A tryptophan in a loop marks this site on the target, a 3-hydroxyacyl-CoA dehydrogenase from Pseudomonadota. Much of the remaining site is made of strands, and the starting design is a 64-residue minibinder also built of strands. Every structure and binding outcome here comes from computational prediction rather than measurement.

Target sequence: MAIFRCRTDGSELTALLRTGRWPEDMGDVLRHCVGIALDVPNGYLYWTQKGPPDGGLGRIFRMRLDMPPGATAETRTDVALLLDKLPEPIDLEIDHARQQLYWTDRGDPAVGGNSLNRADITPAGLTQQQVLATGLKEGIGLTLDLQQRRAFVSDLSGAIRAVPMDGGTFTTVHQCSGLTTGLIFLPGSG

Starting binder: MEVKVNVKKTERDGIKIFKFELEIFDDDGELIGRDTFLAYTTEDDDDDLEIIFAPNGKPIVYKR

The two are predicted to dock like this:
């Protein structure tokens, strides 16, 4: 029910956002923060609150990266709801140059889950939301190769899958022996 | 509520790896949660780096 910031040694731990109070709200899955992505040049933080499995109550938010003057993690008023009623959004990534938000969703495929999604980032919110690819098996981790313009997604089958960032059909590019929940792309490897 | 953070840093092939171990305590000092996650970066200068995370989520390392 919170988003934190700290230094790389764990010092200066600071709450950036609290979406509920311990212990009253701890069982409220709607308040749980999951995926985070940063748009540092424009000073924004984006995150998901996935909601209950198969609930269709998933949401995507953004706020300023810097705490507004006089605000606290509990009182800040710059939290913007960007999308709601998503199947179960998990992980986010940003194409900063094109101002596009990408996210995985592991919810019910019948209503758009188990998919890779994109929307355009504007000052007013998100536009041009679309499903880029489907057929994940509980899709979770997401990373972008901005040079080759491919998205990589991990899912609970242990597969790492790739698809063009403008959409297409996933291709399995690696099969892990265990469950895979997170990915990172390191620029300069190609 | 109190959060304790321990971080172990390693490095492999120019990639810095931060292992975070979190313990979450209520106002009575009882342990109510644990979390462990990894964060990665290729940035050379640790002094400018920060980490943003949600418990049980994927952390992000960034340069401010």
């Amino acid at each position: 029910m919170a988003i934190f910031r700290c230094r790389t040694d764990g010092s200066e731990l600071t709450a950036l956002l609290r979406t509920g109070r311990w212990p009253e709200d701890m069982g409220d899955v709607l308040r749980h923060c999951v995926g985070i992505a940063l748009d540092v040049p424009n000073g924004y933080l984006y995150w998901t609150q996935k909601g209950p499995p198969d609930g269709g109550l998933g949401r995507i938010f953004r706020m300023r990266l810097d705490m507004p003057p006089g605000a606290t993690a509990e009182t800040r008023t710059d939290v913007a709801l960007l999308l709601d009623k998503l199947p179960e959004p998990i992980d986010l990534e940003i194409d900063h140059a094109r101002q596009q938000l990408y996210w995985t969703d592991r919810g019910d495929p019948a209503v758009g889950g188990n998919s890779l999604n994109r929307a355009d980032i504007t000052p007013a919110g998100l536009t041009q939301q679309q499903v880029l690819a489907t057929g994940l098996k509980e899709g979770i981790g997401l990373t972008l190769d901005l040079q080759q313009r491919r998205a990589f997604v991990s899912d609970l089958s242990g597969a790492i899958r790739a698809v063009p960032m403008d959409g297409g059909t996933f291709t399995t590019v690696h099969q892990c022996s265990g469950l895979t929940t997170g990915l990172i792309f390191l620029p300069g490897s190609g | 509520m109190e959060v304790k953070v321990n971080v172990k840093k390693t490095e492999r092939d120019g990639i810095k790896i931060f292992k975070f171990e979190l313990e979450i305590f209520d106002d009575d000092g009882e342990l109510i949660g644990r979390d462990t996650f990894l964060a990665y970066t290729t940035e050379d200068d640790d002094d400018d780096l920060e980490i943003i995370f949600a418990p049980n989520g994927k952390p992000i390392v960034y340069k401010r």

Substitutions are always in the binder, and each mutant is compared with the current lead, the best design so far.

Q: What do I15→T and F53→L do?

A: They are expected to reduce affinity. In the starting binder, I15 touches target L186, while F53 in strand 4 pairs its backbone with target F4 and rests against target F4 and L13. The mutant cannot be placed reliably, so lost hydrophobic contact is only a possible cause.

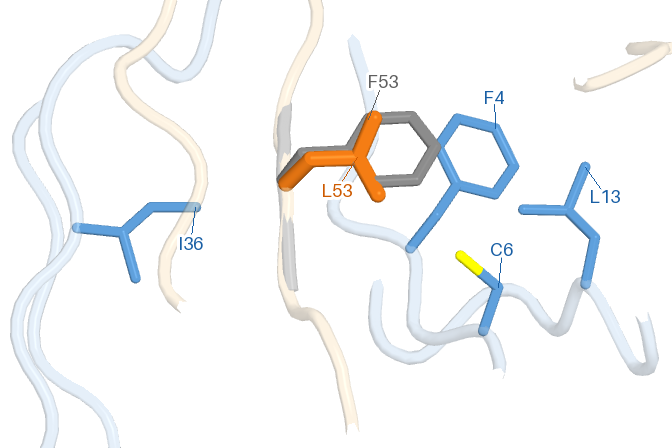
F53→L is shown with target F4, C6, L13 and I36, the old side chain in gray, the new in orange and target residues in blue. The close-ups each come from a single predicted structure, whose polar contacts are dashed; the discussion ignores those that don't recur across predictions.

Q: How about I15→A with D47→S?

A: Predicted affinity is essentially unchanged, and the lead stays. Alanine only grazes target L186, while serine keeps the loop's backbone hydrogen bond to target R7. Neither original side chain seems essential.

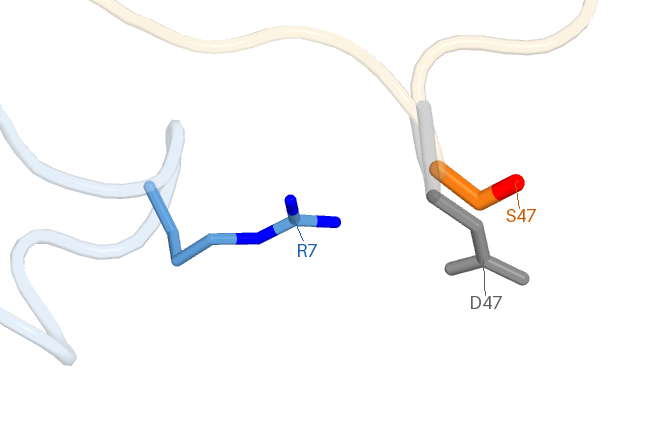
D47→S is shown beside target R7.

Q: What follows from D48→W and L49→G?

A: The pair is computed to be unfavorable. Binder D48, in a loop, skims target R7, and L49 in strand 4 leans on target T8. Glycine may loosen that strand, but there is no dependable model of the mutant complex to examine.

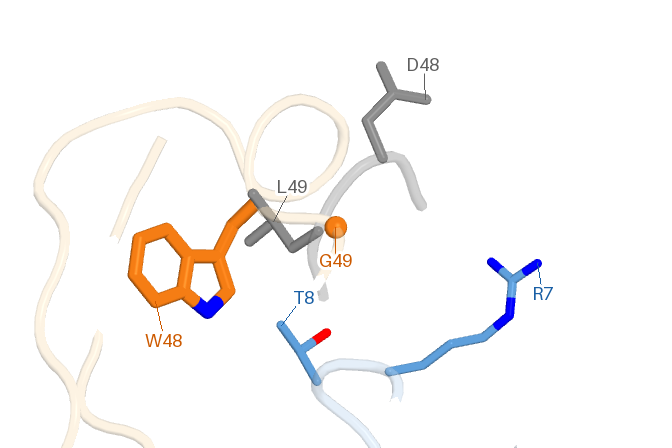
L49→G and D48→W are shown with target R7 and T8.

Q: And F20→M with P59→A?

A: These are expected to enhance affinity greatly, and the mutant becomes the current lead. In strand 2, methionine has less contact with target C6 than phenylalanine does, and position 59 holds no lasting contact either way. Elsewhere, binder V7 gains target T8 and G10, and binder I24 replaces D26 against target W22, while strand 5 loses contacts with target A37 and L142. Removing proline may let strand 5 settle, though neither substitution is tested alone.

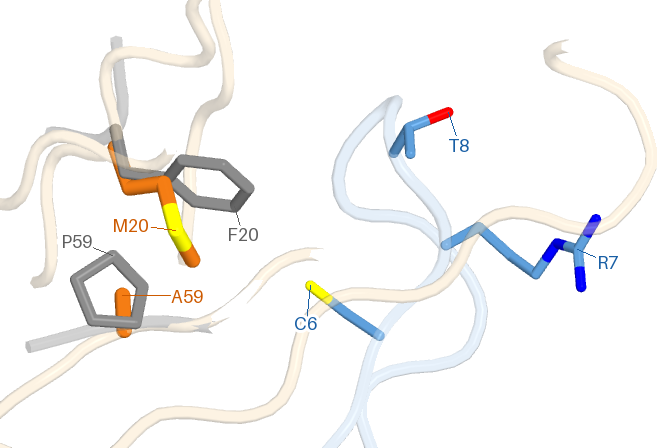
F20→M and P59→A are shown with target C6, R7 and T8.

Q: What happens with V7→R and L49→G?

A: A large reduction in affinity is expected. Binder V7 in strand 1 fits against target T8, D9 and G10; arginine hydrogen-bonds to the T8 backbone but leaves G10. Glycine also gains a backbone bond to target T8. The new bonds apparently cannot repay replacing nonpolar strand residues with more flexible ones.

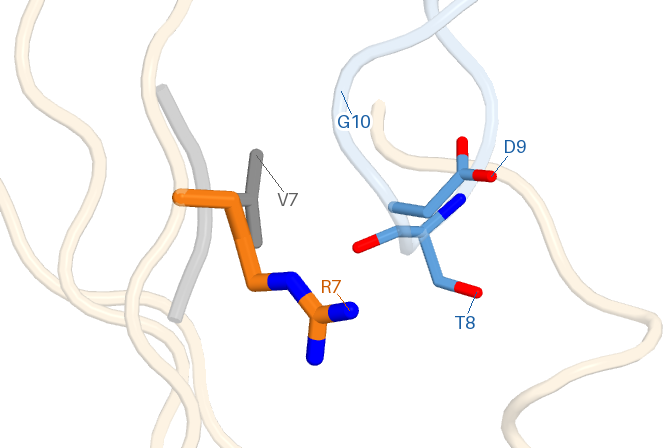
V7→R is shown with target T8, D9 and G10.

Q: How do D44→P, D48→L and N56→I fare?

A: Together they are computed to be unfavorable. None of these loop positions engages the target consistently in the lead, and only the new I56 does afterward, against target W22. The contacts do not explain the setback.

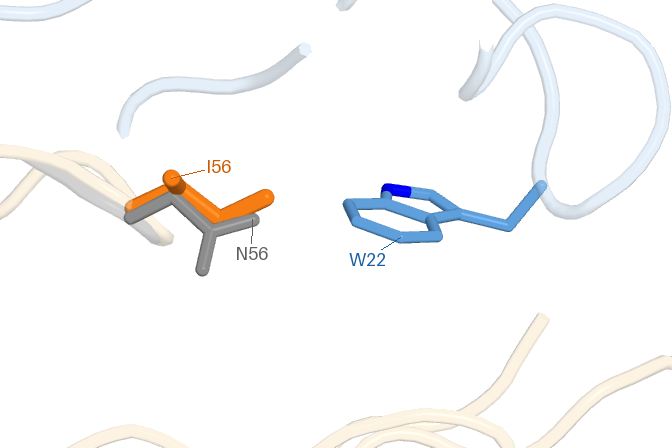
N56→I is shown near target W22.

Q: What about V3→L and I51→E?

A: This mutant is expected to reduce affinity. Leucine retains valine's partners, target F4 and L13. Glutamate keeps strand 4's backbone bond to target C6 but loses isoleucine's close fit against it. A charge may suit this spot poorly, although the longer leucine could also contribute.

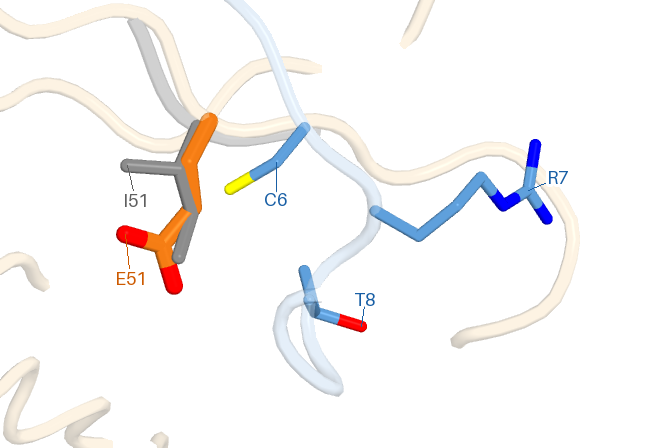
I51→E is shown with target C6, R7 and T8.

Q: What comes of E50→T and I52→L?

A: The computed effect is neutral, so neither is kept. Threonine still touches target R5 but gives up salt bridges to target R5 and R7. Leucine trades target L16 and I36 for I3 while keeping L38 and L45. A new salt bridge from binder R64 to target D66 may offset the losses.

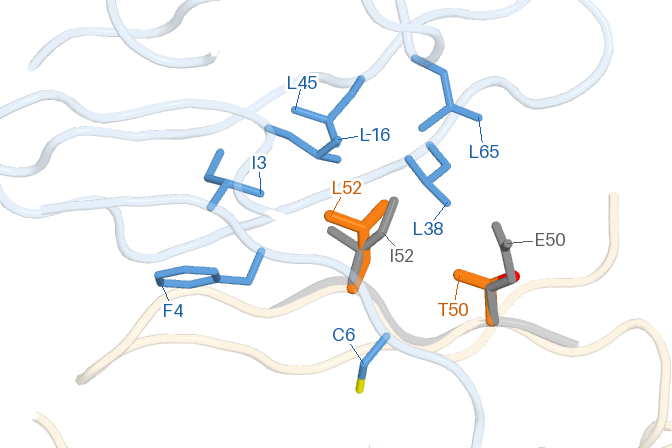
I52→L and E50→T are shown with target residues including I3, L16, L38 and L45.

Q: What do L49→Y, I60→V and Y62→H bring?

A: They are computed to be unfavorable. Position 49 still only brushes the target, and in strand 5 the partners persist: target I36 and L38 for valine, target L38 and V40 for histidine. Smaller side chains may cover this nonpolar patch less well. Binder E50 and I52 also stop nestling against target R5.

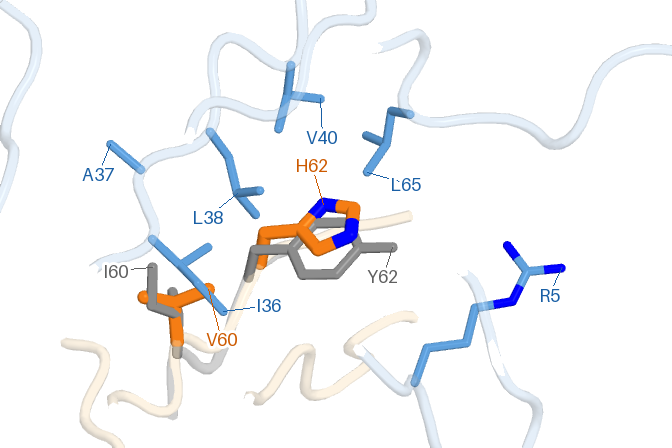
Y62→H and I60→V are shown with target residues including I36, L38 and V40.

Q: And I32→Y with Y62→F?

A: No appreciable change in affinity is expected, and the lead stands. Tyrosine in strand 3 stays on target W22, exchanging target P23 for M26. Phenylalanine keeps target L38 and V40 and adds L65, suggesting that the hydroxyl of binder Y62 is dispensable.

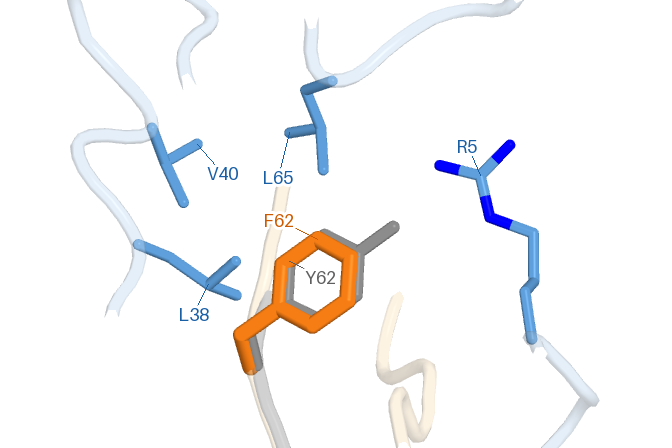
Y62→F is shown with target R5, L38, V40 and L65.

Q: How do A39→L and N56→I fare?

A: The pair is computed to be favorable, and both enter the current lead. Position 39 in strand 3 has no persistent contact before or after, and I56 merely brushes target C33. The benefit may be indirect: binder M1 gains a backbone hydrogen bond and E2 a salt bridge to target R18, while binder Y40 reaches target L186. N56→I also appears in an unfavorable mutant, so its own effect is unclear.

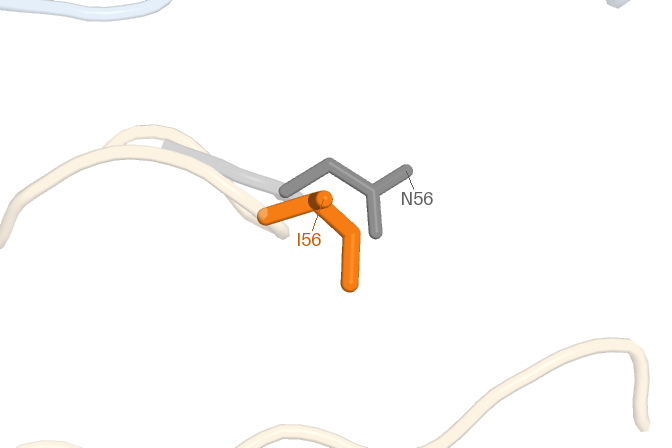
N56→I is shown with no target residue near enough to draw.

Q: What happens with I32→K, D44→P and E50→D?

A: They are expected to enhance affinity, and all are carried forward. Lysine lies against target W22 as isoleucine does, plausibly through its long hydrocarbon stem. Aspartate preserves contact with target R5 and the salt bridge to target R7. Proline may stiffen its loop without engaging the target. These unchanged contacts leave the gain unexplained.

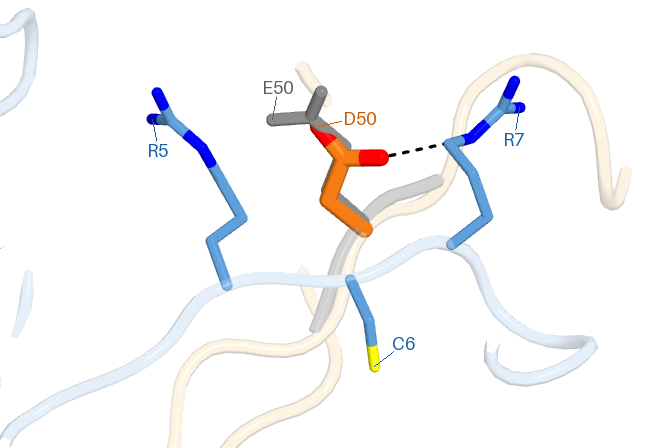
E50→D is shown with target R5, C6 and R7.

Q: What about I24→A and A54→L?

A: The result is computed to be strongly unfavorable. Binder I24, back against target W22 in this lead, loses that contact as alanine. Leucine in strand 4 extends beyond target C33 to I3, V34, G35 and I36, while the binder's links to target R18 vanish. The added bulk may shift the binder, or the shortened position 24 may weaken its fold.

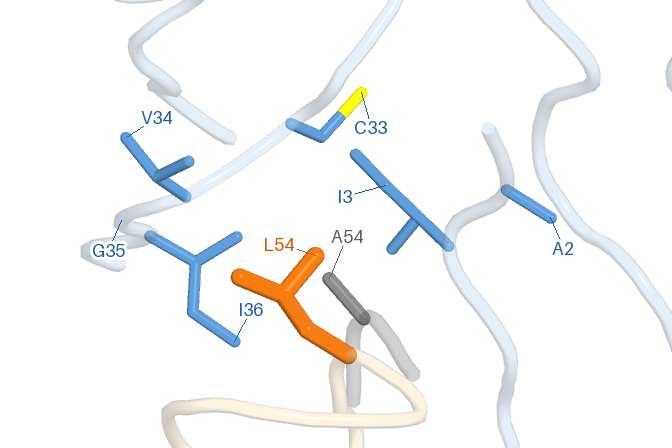
A54→L is shown with target A2, I3 and C33 through I36.

Q: What follows from M1→I and E2→I?

A: Reduced affinity is expected. Position 1 still meets target W22, but its backbone bond to target R18 disappears, as does the salt bridge from binder E2. Isoleucine cannot complement the arginine's charge, a likely part of the cost.

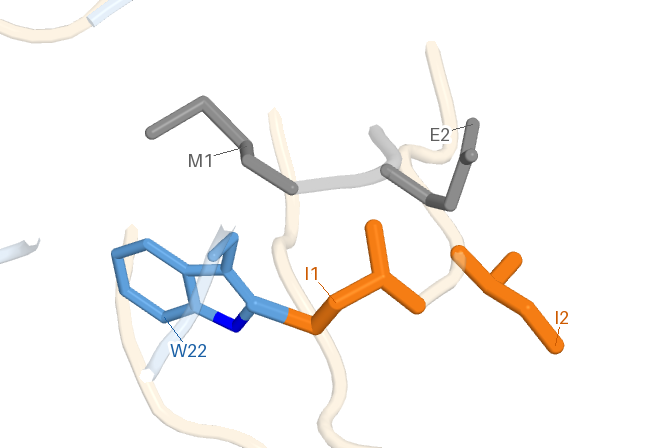
M1→I and E2→I are shown near target W22, with the old binder overlaid on the new pose.

Q: How about K58→Y with A59→V?

A: These are expected to reduce affinity sharply. Binder K58 in strand 5 forms salt bridges with target D91 and E93 and hydrogen bonds to the backbone of target I36 and L92. Tyrosine keeps the backbone pairing with target V34 but none of those polar links. Valine loses a faint touch on target I36, and the links to target R18 also go. Losing the positive charge is the likeliest cause, though it is not isolated.

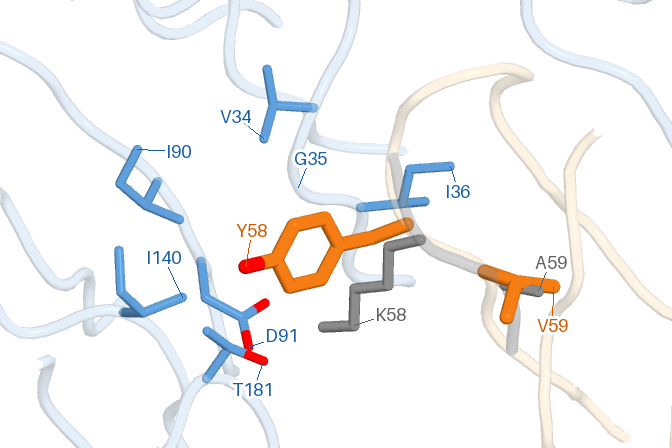
K58→Y and A59→V are shown with target residues including V34, I36, I90 and D91.

Q: Which design is best overall?

A: The lead carrying F20→M, I32→K, A39→L, D44→P, E50→D, N56→I and P59→A is computed to be far more favorable than the start, with a confidently modelled interface.

Final binder: MEVKVNVKKTERDGIKIFKMELEIFDDDGELKGRDTFLLYTTEPDDDDLDIIFAPIGKAIVYKR

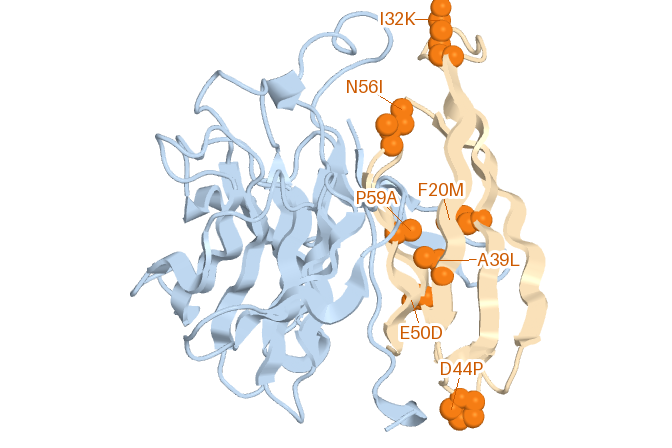
The final complex is shown with the target pale blue, the binder pale orange and side chains that differ from the start as orange spheres.

Q: What does this target want from a binder?

A: The predictions favor a strand whose backbone pairs with target F4 and C6, carrying hydrophobic side chains at binder positions 51 to 53. Alongside it, they favor isoleucine at 60 and a tyrosine or phenylalanine at 62 over target I36, L38 and V40, with the hydrocarbon parts of binder residues 1, 24 and 32 around target W22. They also favor complementary charges: lysine at 58 for target D91 and E93, glutamate at 2 for target R18 and, less strictly, an acid at 50 for target R7.

Judging from combined substitutions, the predictions argue against glycine at 49, arginine at 7, glutamate at 51, bulk at 54 and tyrosine at 58. They favor keeping M20 with A59, a pair that brings the largest computed gain despite little direct contact with the target.